Reading a Designed Interface on the ApeI Dehydratase-Like Domain

The most distinctive residue of this site is a phenylalanine held out on a loop of the target, an ApeI dehydratase-like domain-containing protein from Holophagaceae. Nearby lie a helix with both greasy and acidic residues and a strand whose backbone is open to pairing. The binder is a 69-residue minibinder.

Target sequence: MRFPASARVAPAGPEGSAAFALELDPELLGFQGHFPGNPILPGVVQVDWAIHFAEAAFGPLGAFRGLEHLKFTDIVRPGQALTLTLALDPARESLRFAFQDGDTRKACGIIHFQGNT
Starting binder sequence: GPINLEGLTPEELRLVYNIGYVLKVEVDEDGNIEIRVYYEYENGELEEVEVPEKALEIMKELIREIVNR

The loop phenylalanine is target Phe35. In the starting design, binder Leu13 and Tyr17, both on helix 1, rested against it. Binder strand 1 ran beside target residues 65 to 70, with backbone hydrogen bonds from Leu23, Val25 and Val27. On helix 2, Leu62 and Ile66 met target Val44, and at the binder's end Arg69 paired with target Glu55. Structures and outcomes alike were computed by a model, not measured, and whether any of these designs really binds is unknown.

Each variant below was built on the best design so far and compared with it.

1. Y17R + V22P. The outcome of this pair for engagement of the target was predicted to be a loss, so neither edit was kept. Position 17 is on helix 1, where Tyr17 had touched target His34, Phe35 and Pro42; Arg17 touched Phe35 and Ile40 instead. On strand 1, Val22 had covered target His69 and Lys71, while Pro22 made only marginal contact with Leu70 and Lys71. A charged side chain probably suits the greasy loop less well than an aromatic one, but the pair cannot be separated.

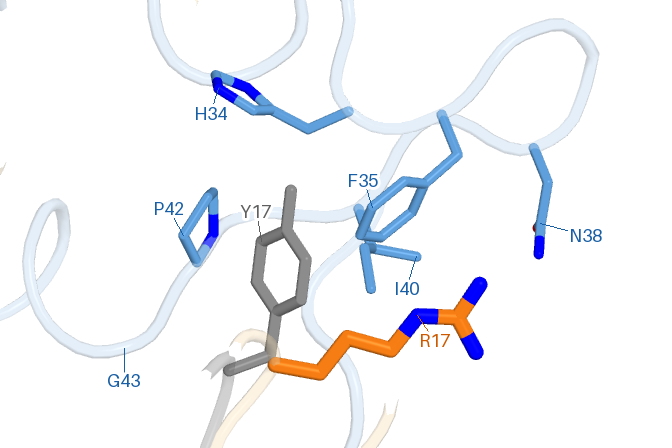
Close-up of Y17R, with the old side chain in gray, the new one in orange, and target residues including His34, Phe35, Ile40 and Pro42 in blue. Throughout, dashed lines are the polar contacts of just the one model drawn; only those that persist from model to model count as bonds in the text.

2. V25P. If tested, this variant would be expected to come out far behind the best design so far, which stayed as it was. Val25 sits in the middle of strand 1, where its backbone hydrogen-bonded with target Leu67 and its side chain covered the same residue. The model found no settled position for Pro25. Proline has no backbone N–H to offer, which may be why it fitted poorly in a strand that pairs with the target.

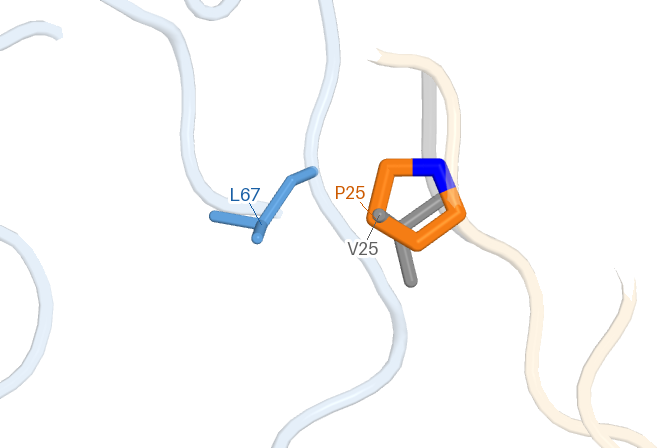
Close-up of V25P beside target Leu67.

3. V22I + E40L. With the binder edited this way, it was predicted to bind the target far less strongly, and both edits were dropped. Val22 on strand 1 had touched target His69 and Lys71, and Glu40 on strand 2 had formed a salt bridge with that same lysine. Neither replacement was placed with confidence. Leucine has no charge to offer Lys71, a likely part of the loss, though the result belongs to the pair.

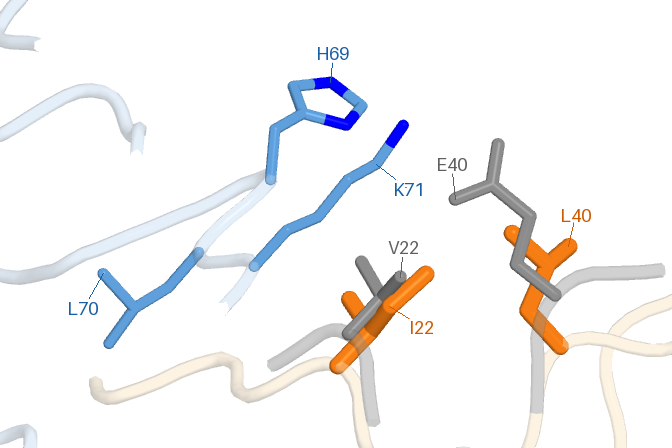
Close-up of V22I and E40L near target His69, Leu70 and Lys71.

4. G20A + L23R. The outcome for engagement of the target was, by prediction, a loss, and the best design so far was unchanged. Ala20, in the loop before strand 1, kept the backbone hydrogen bond that Gly20 had made with target Phe72. Leu23 on strand 1 had bonded through its backbone with His69 and Leu70 and covered Leu70; Arg23 was left with only slight contact along target residues 67 to 70. Swapping a greasy side chain for a charged one beside Leu70 may have cost the most, but G20A was not tested apart from it.

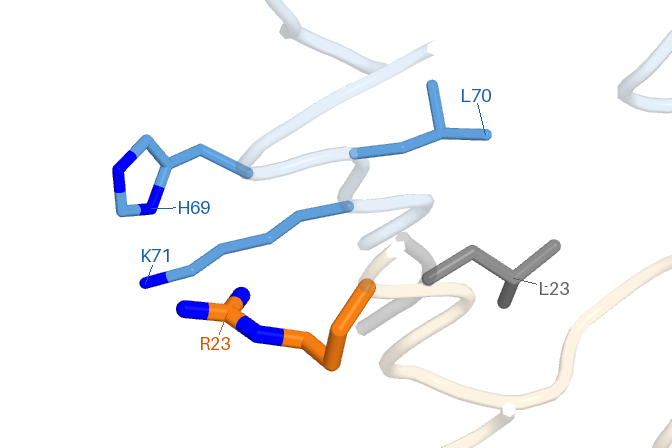
Close-up of L23R near target His69, Leu70 and Lys71.

5. Y17F. If tested, this variant should come out ahead of the best design so far, according to the prediction, and the edit was carried forward. On helix 1, Tyr17 had touched target His34, Phe35 and Pro42. Phe17 held all three and added Ile40 and Leu41. Elsewhere, binder Ile63 now met Val44 and Ile66 met Asp48. Phenylalanine keeps the aromatic ring but drops the polar hydroxyl, which plausibly suits a mostly nonpolar pocket.

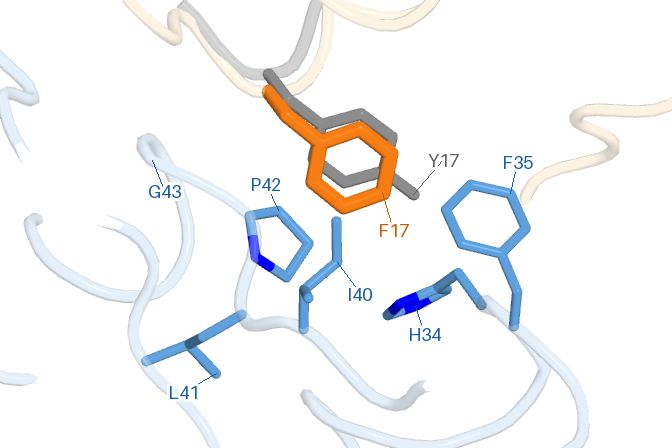
Close-up of Y17F among target His34, Phe35, Ile40, Leu41 and Pro42.

6. L5M. Edited this way, the binder was predicted to bind the target about as strongly as before, and Leu5 was retained. This residue lies in the loop near the binder's start, against target His34 and Phe35. Met5 touched the same two residues. Both side chains are nonpolar and similar in size, which fits the lack of change.

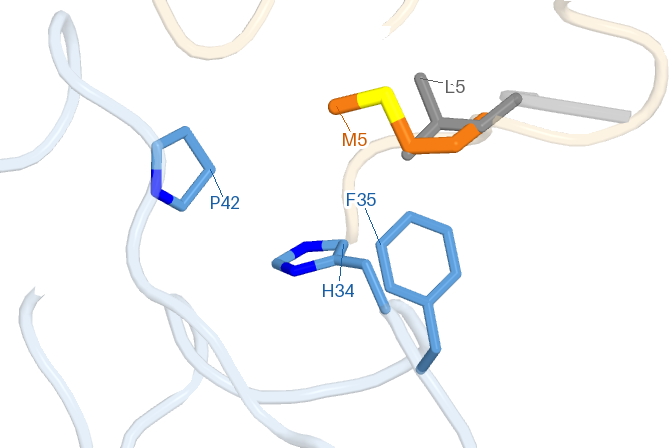
Close-up of L5M with target His34, Phe35 and Pro42.

7. E29V. The outcome for engagement of the target was predicted to be essentially no change, and the edit was not adopted. Glu29 sits in the loop between strands 1 and 2, with only marginal contact to target Arg65. Val29 was equally peripheral, grazing Arg65 and Gln114. The backbone hydrogen bond between binder Gly20 and target Phe72 was absent from this model, yet the prediction hardly moved; the contacts do not say why.

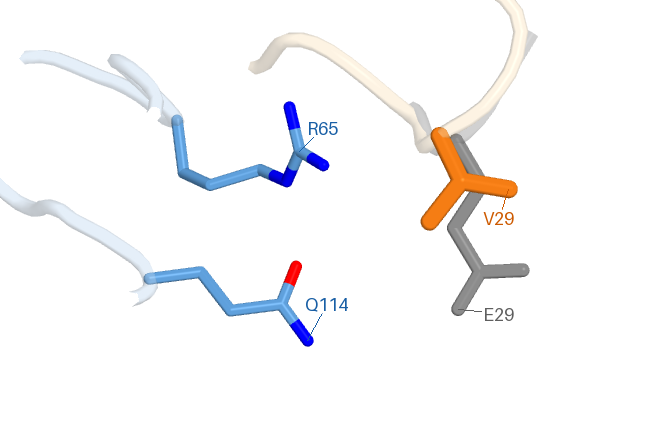
Close-up of E29V near target Arg65 and Gln114.

8. R69M. If tested, this variant would be expected to finish far behind the best design so far, so Arg69 stayed. This last residue of the binder had covered target Ile51, formed a salt bridge with Glu55 and hydrogen-bonded through its side chain to the backbone of Gly62. Met69 rested on Arg2 and Asp48 instead. Methionine cannot replace the positive charge facing Glu55, a likely reason for the large drop.

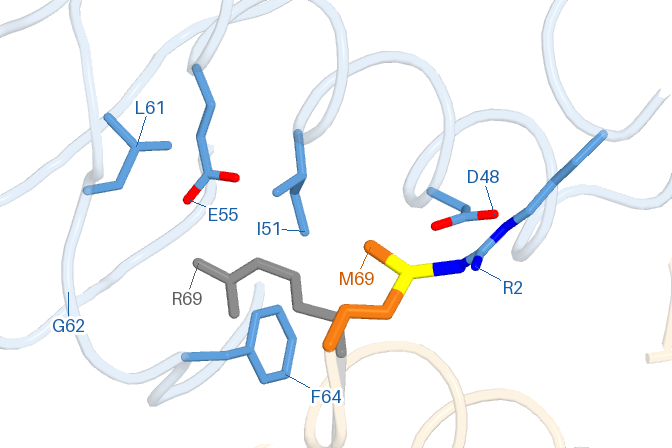
Close-up of R69M with target residues including Arg2, Asp48, Ile51, Glu55 and Gly62.

9. D28N. This edit was predicted to leave binding about as strong as before, and it was not carried forward. Asp28 is at the end of strand 1, where it had only a fleeting contact with target Arg65. Asn28 had no lasting contact at all. Removing the negative charge seems to have mattered little because the residue was hardly engaged in the first place.

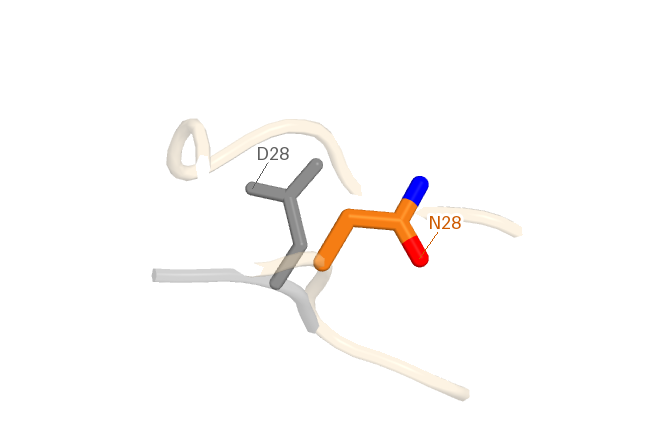
Close-up of D28N, where no target residue is close enough to be drawn.

10. V25D. The outcome for engagement of the target was predicted to be a heavy loss, and Val25 was kept. In mid-strand 1, Val25 had joined target Leu67 through both a backbone hydrogen bond and side-chain contact. Asp25 had no settled position in the model. A negative charge is a poor match for the nonpolar side chain of Leu67, which probably contributed.

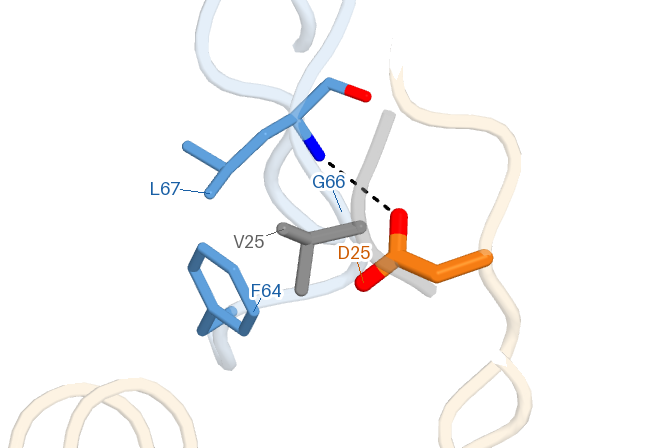
Close-up of V25D near target Phe64, Gly66 and Leu67.

11. I66L. If tested, this variant should come out ahead of the best design so far, the model predicted, and the edit joined Y17F in the design. Ile66, on helix 2, had touched target Val47, Asp48 and Phe64. Leu66 kept those contacts and reached Val44 too, while binder Ile63 gave up its own contact with Val44. The two side chains are equally greasy and differ in branching, so a better fit of shape is a reasonable guess.

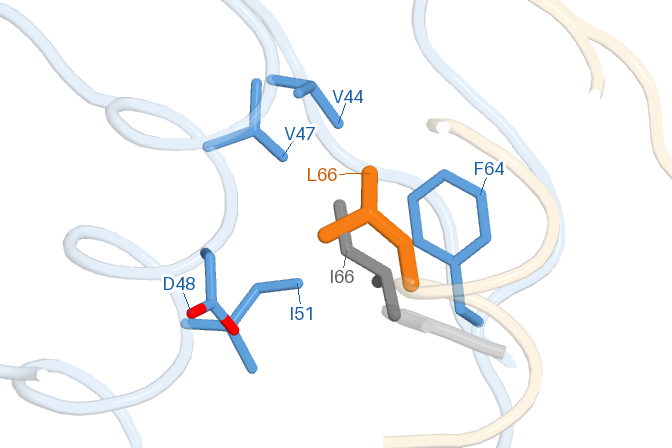
Close-up of I66L among target Val44, Val47, Asp48, Ile51 and Phe64.

12. V22A + L62K. With both edits in place, the binder was predicted to bind the target less strongly, and neither was kept. On strand 1, Val22 had covered target His69 and Lys71; Ala22 only brushed Leu70 and Lys71. On helix 2, Lys62 still touched Val44, as Leu62 had, and binder Glu40 gained contact with Lys71. Alanine is smaller and covers less, which may explain some of the loss, but the effect of L62K is mixed in.

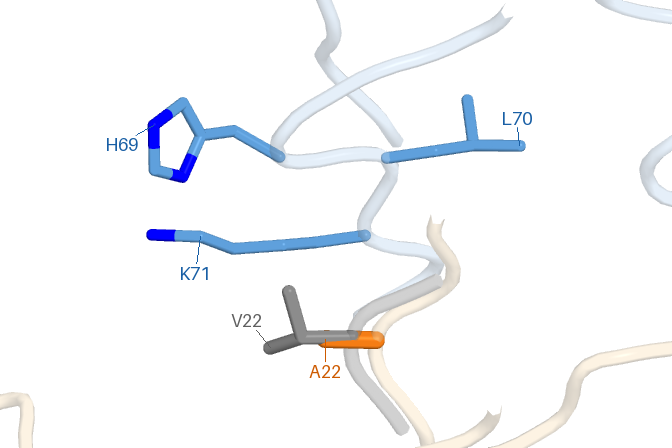
Close-up of V22A near target His69, Leu70 and Lys71.

13. L66F. The outcome for engagement of the target was a large loss by prediction, and Leu66 remained. On helix 2, Phe66 kept all of Leu66's contacts, with Val44, Val47, Asp48 and Phe64, and added Ile51. Nearby, binder Arg69 gained a side-chain hydrogen bond to the backbone of Gly62 but lost its salt bridge with Asp48, and it moved away from the like charge of Arg2. The bulkier ring may have disturbed its surroundings, though the contacts do not account for so large a drop.

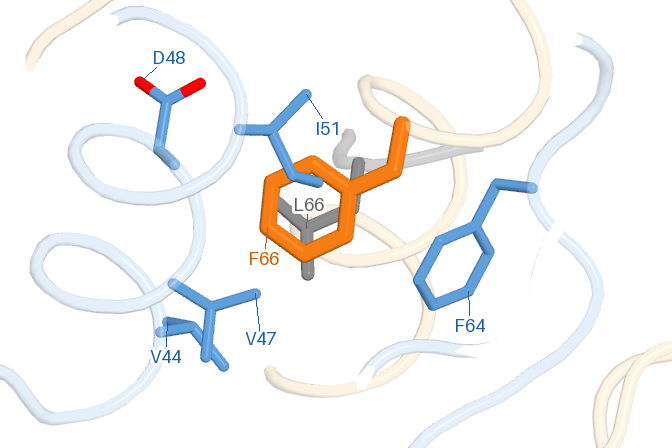
Close-up of L66F among target Val44, Val47, Asp48, Ile51 and Phe64.

14. V25T + L66M. If tested, this variant would be expected to fall far behind the best design so far, which was left as it stood. Val25 had paired with target Leu67 from strand 1, and Leu66 had covered Val44, Val47, Asp48 and Phe64 from helix 2. Neither new side chain was placed with confidence. Threonine brings a polar hydroxyl towards nonpolar Leu67, a possible factor, but the two edits cannot be told apart.

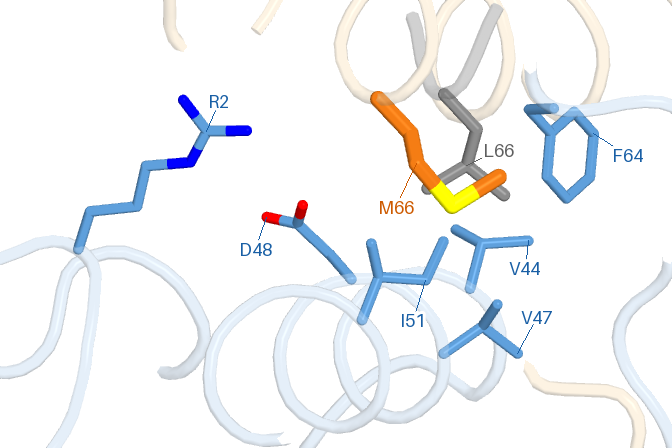
Close-up of L66M with target residues including Val44, Val47, Asp48 and Phe64.

15. I19L + V25I. These edits were predicted to make the binder hold the target less strongly, and both were set aside. Leu19, in the loop before strand 1, touched target Ile75 just as Ile19 had. Ile25 preserved both the backbone hydrogen bond and the side-chain contact with Leu67. All four side chains are nonpolar, and the contacts do not explain the loss.

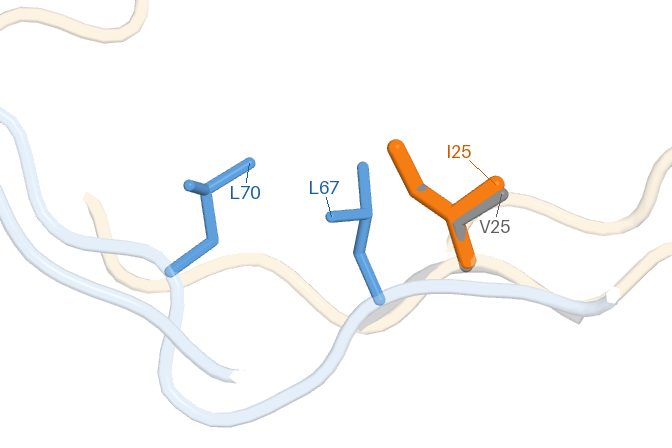
Close-up of V25I near target Leu67 and Leu70.

16. K24D + G31D. The outcome for engagement of the target was predicted to be an improvement, and both edits were carried forward. On strand 1, Lys24 had made only slight contact with target Leu67; the side chain of Asp24 hydrogen-bonded to the backbone of His69. On strand 2, Gly31 had touched nothing on the target, whereas Asp31 formed a salt bridge with Arg65. Binder Leu46 also came to rest on His69. Opposite charges at Arg65 offer a sensible reason, but the share owed to each edit is unknown.

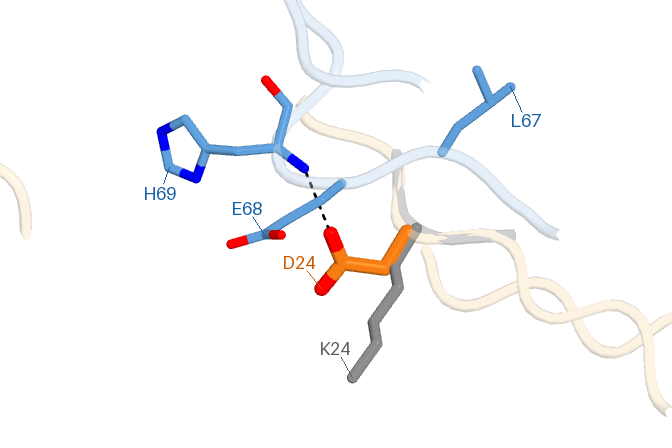
Close-up of K24D near target Leu67, Glu68 and His69.

17. V22Y. If tested, this variant should come out behind the best design so far, by the model's prediction, and Val22 was retained. On strand 1, Tyr22 touched target His69 and Lys71, exactly as Val22 had. Its neighbors changed: binder Leu23 lost its backbone hydrogen bond with His69, and Leu46 lost its contact there. Tyrosine is much larger than valine, and that bulk may have unsettled the strand.

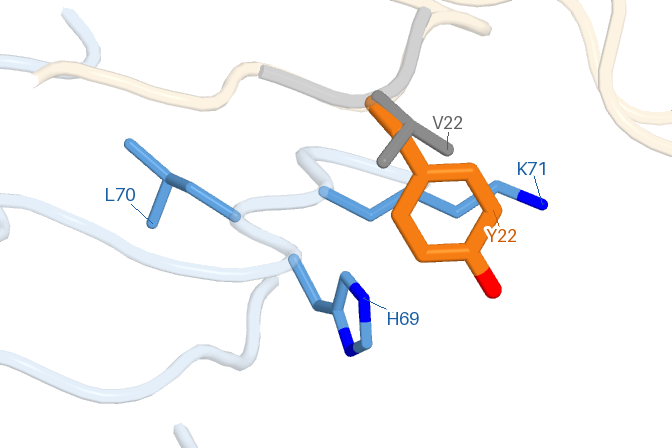
Close-up of V22Y near target His69, Leu70 and Lys71.

18. L23D + L62K. Edited this way, the binder was predicted to bind the target less strongly, so both leucines stayed. On strand 1, Asp23 kept the backbone hydrogen bonds with His69 and Leu70 and still touched Leu70. On helix 2, Lys62 still met Val44. The one recorded contact to disappear was that of binder Leu46 with His69. Charged groups set against nonpolar Leu70 and Val44 may be unfavorable, but neither edit was isolated.

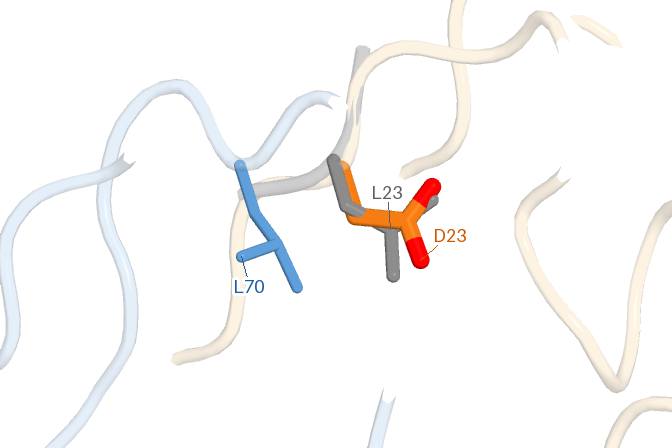
Close-up of L23D near target Leu70.

The overall best was therefore the design from variant 16, carrying Y17F + I66L + K24D + G31D. It was predicted to be far better than the starting design, with a confidently modelled interface.

Final binder sequence: GPINLEGLTPEELRLVFNIGYVLDVEVDEDDNIEIRVYYEYENGELEEVEVPEKALEIMKELIRELVNR

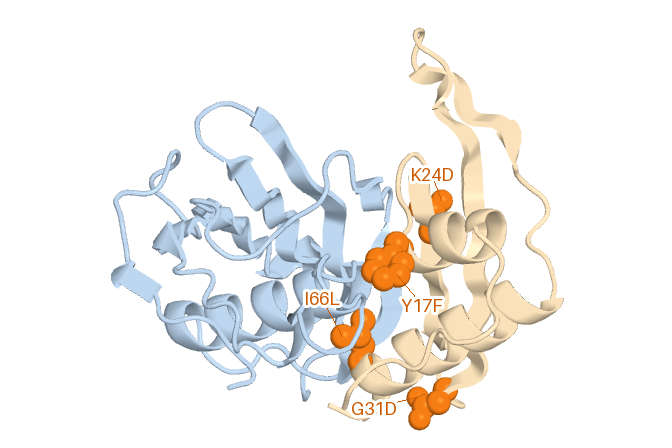
The whole final complex, with the target in pale blue, the binder in pale orange, and the side chains that differ from the start as orange spheres.

What this target wants from a binder

The predictions favor a nonpolar aromatic at binder position 17, set against target His34, Phe35, Ile40 and Pro42. Phenylalanine did better than tyrosine there, and arginine appeared only in a losing pair.

Along strand 1, they favor keeping the backbone pairing with the target and a valine at position 25 over Leu67. Proline and aspartate each cost a great deal on their own; threonine and isoleucine also fell, but alongside other edits. Valine looks best at 22, where tyrosine alone was worse and proline, isoleucine and alanine lost in pairs. Leucine is the safer choice at 23, since arginine and aspartate both came out behind, again in pairs.

On helix 2, position 66 wants a leucine facing Val44, Val47, Asp48 and Phe64. Isoleucine was weaker in the predictions and phenylalanine much weaker, so more contact is not automatically better. Leu62 is best left nonpolar, though lysine was never tried there alone.

Charge pays where it has a partner. Arg69 faces Asp48 and Glu55, and losing it was costly. Aspartates at 24 and 31, tested only together, can reach the backbone of His69 and the side chain of Arg65. Glu40 pairs with Lys71, and its one replacement, made together with V22I, did badly. By contrast, the single edits tried at positions 5, 28 and 29 changed little, so effort is better spent elsewhere. Above all, avoid proline or charge at position 25, and avoid added bulk at 22 and 66.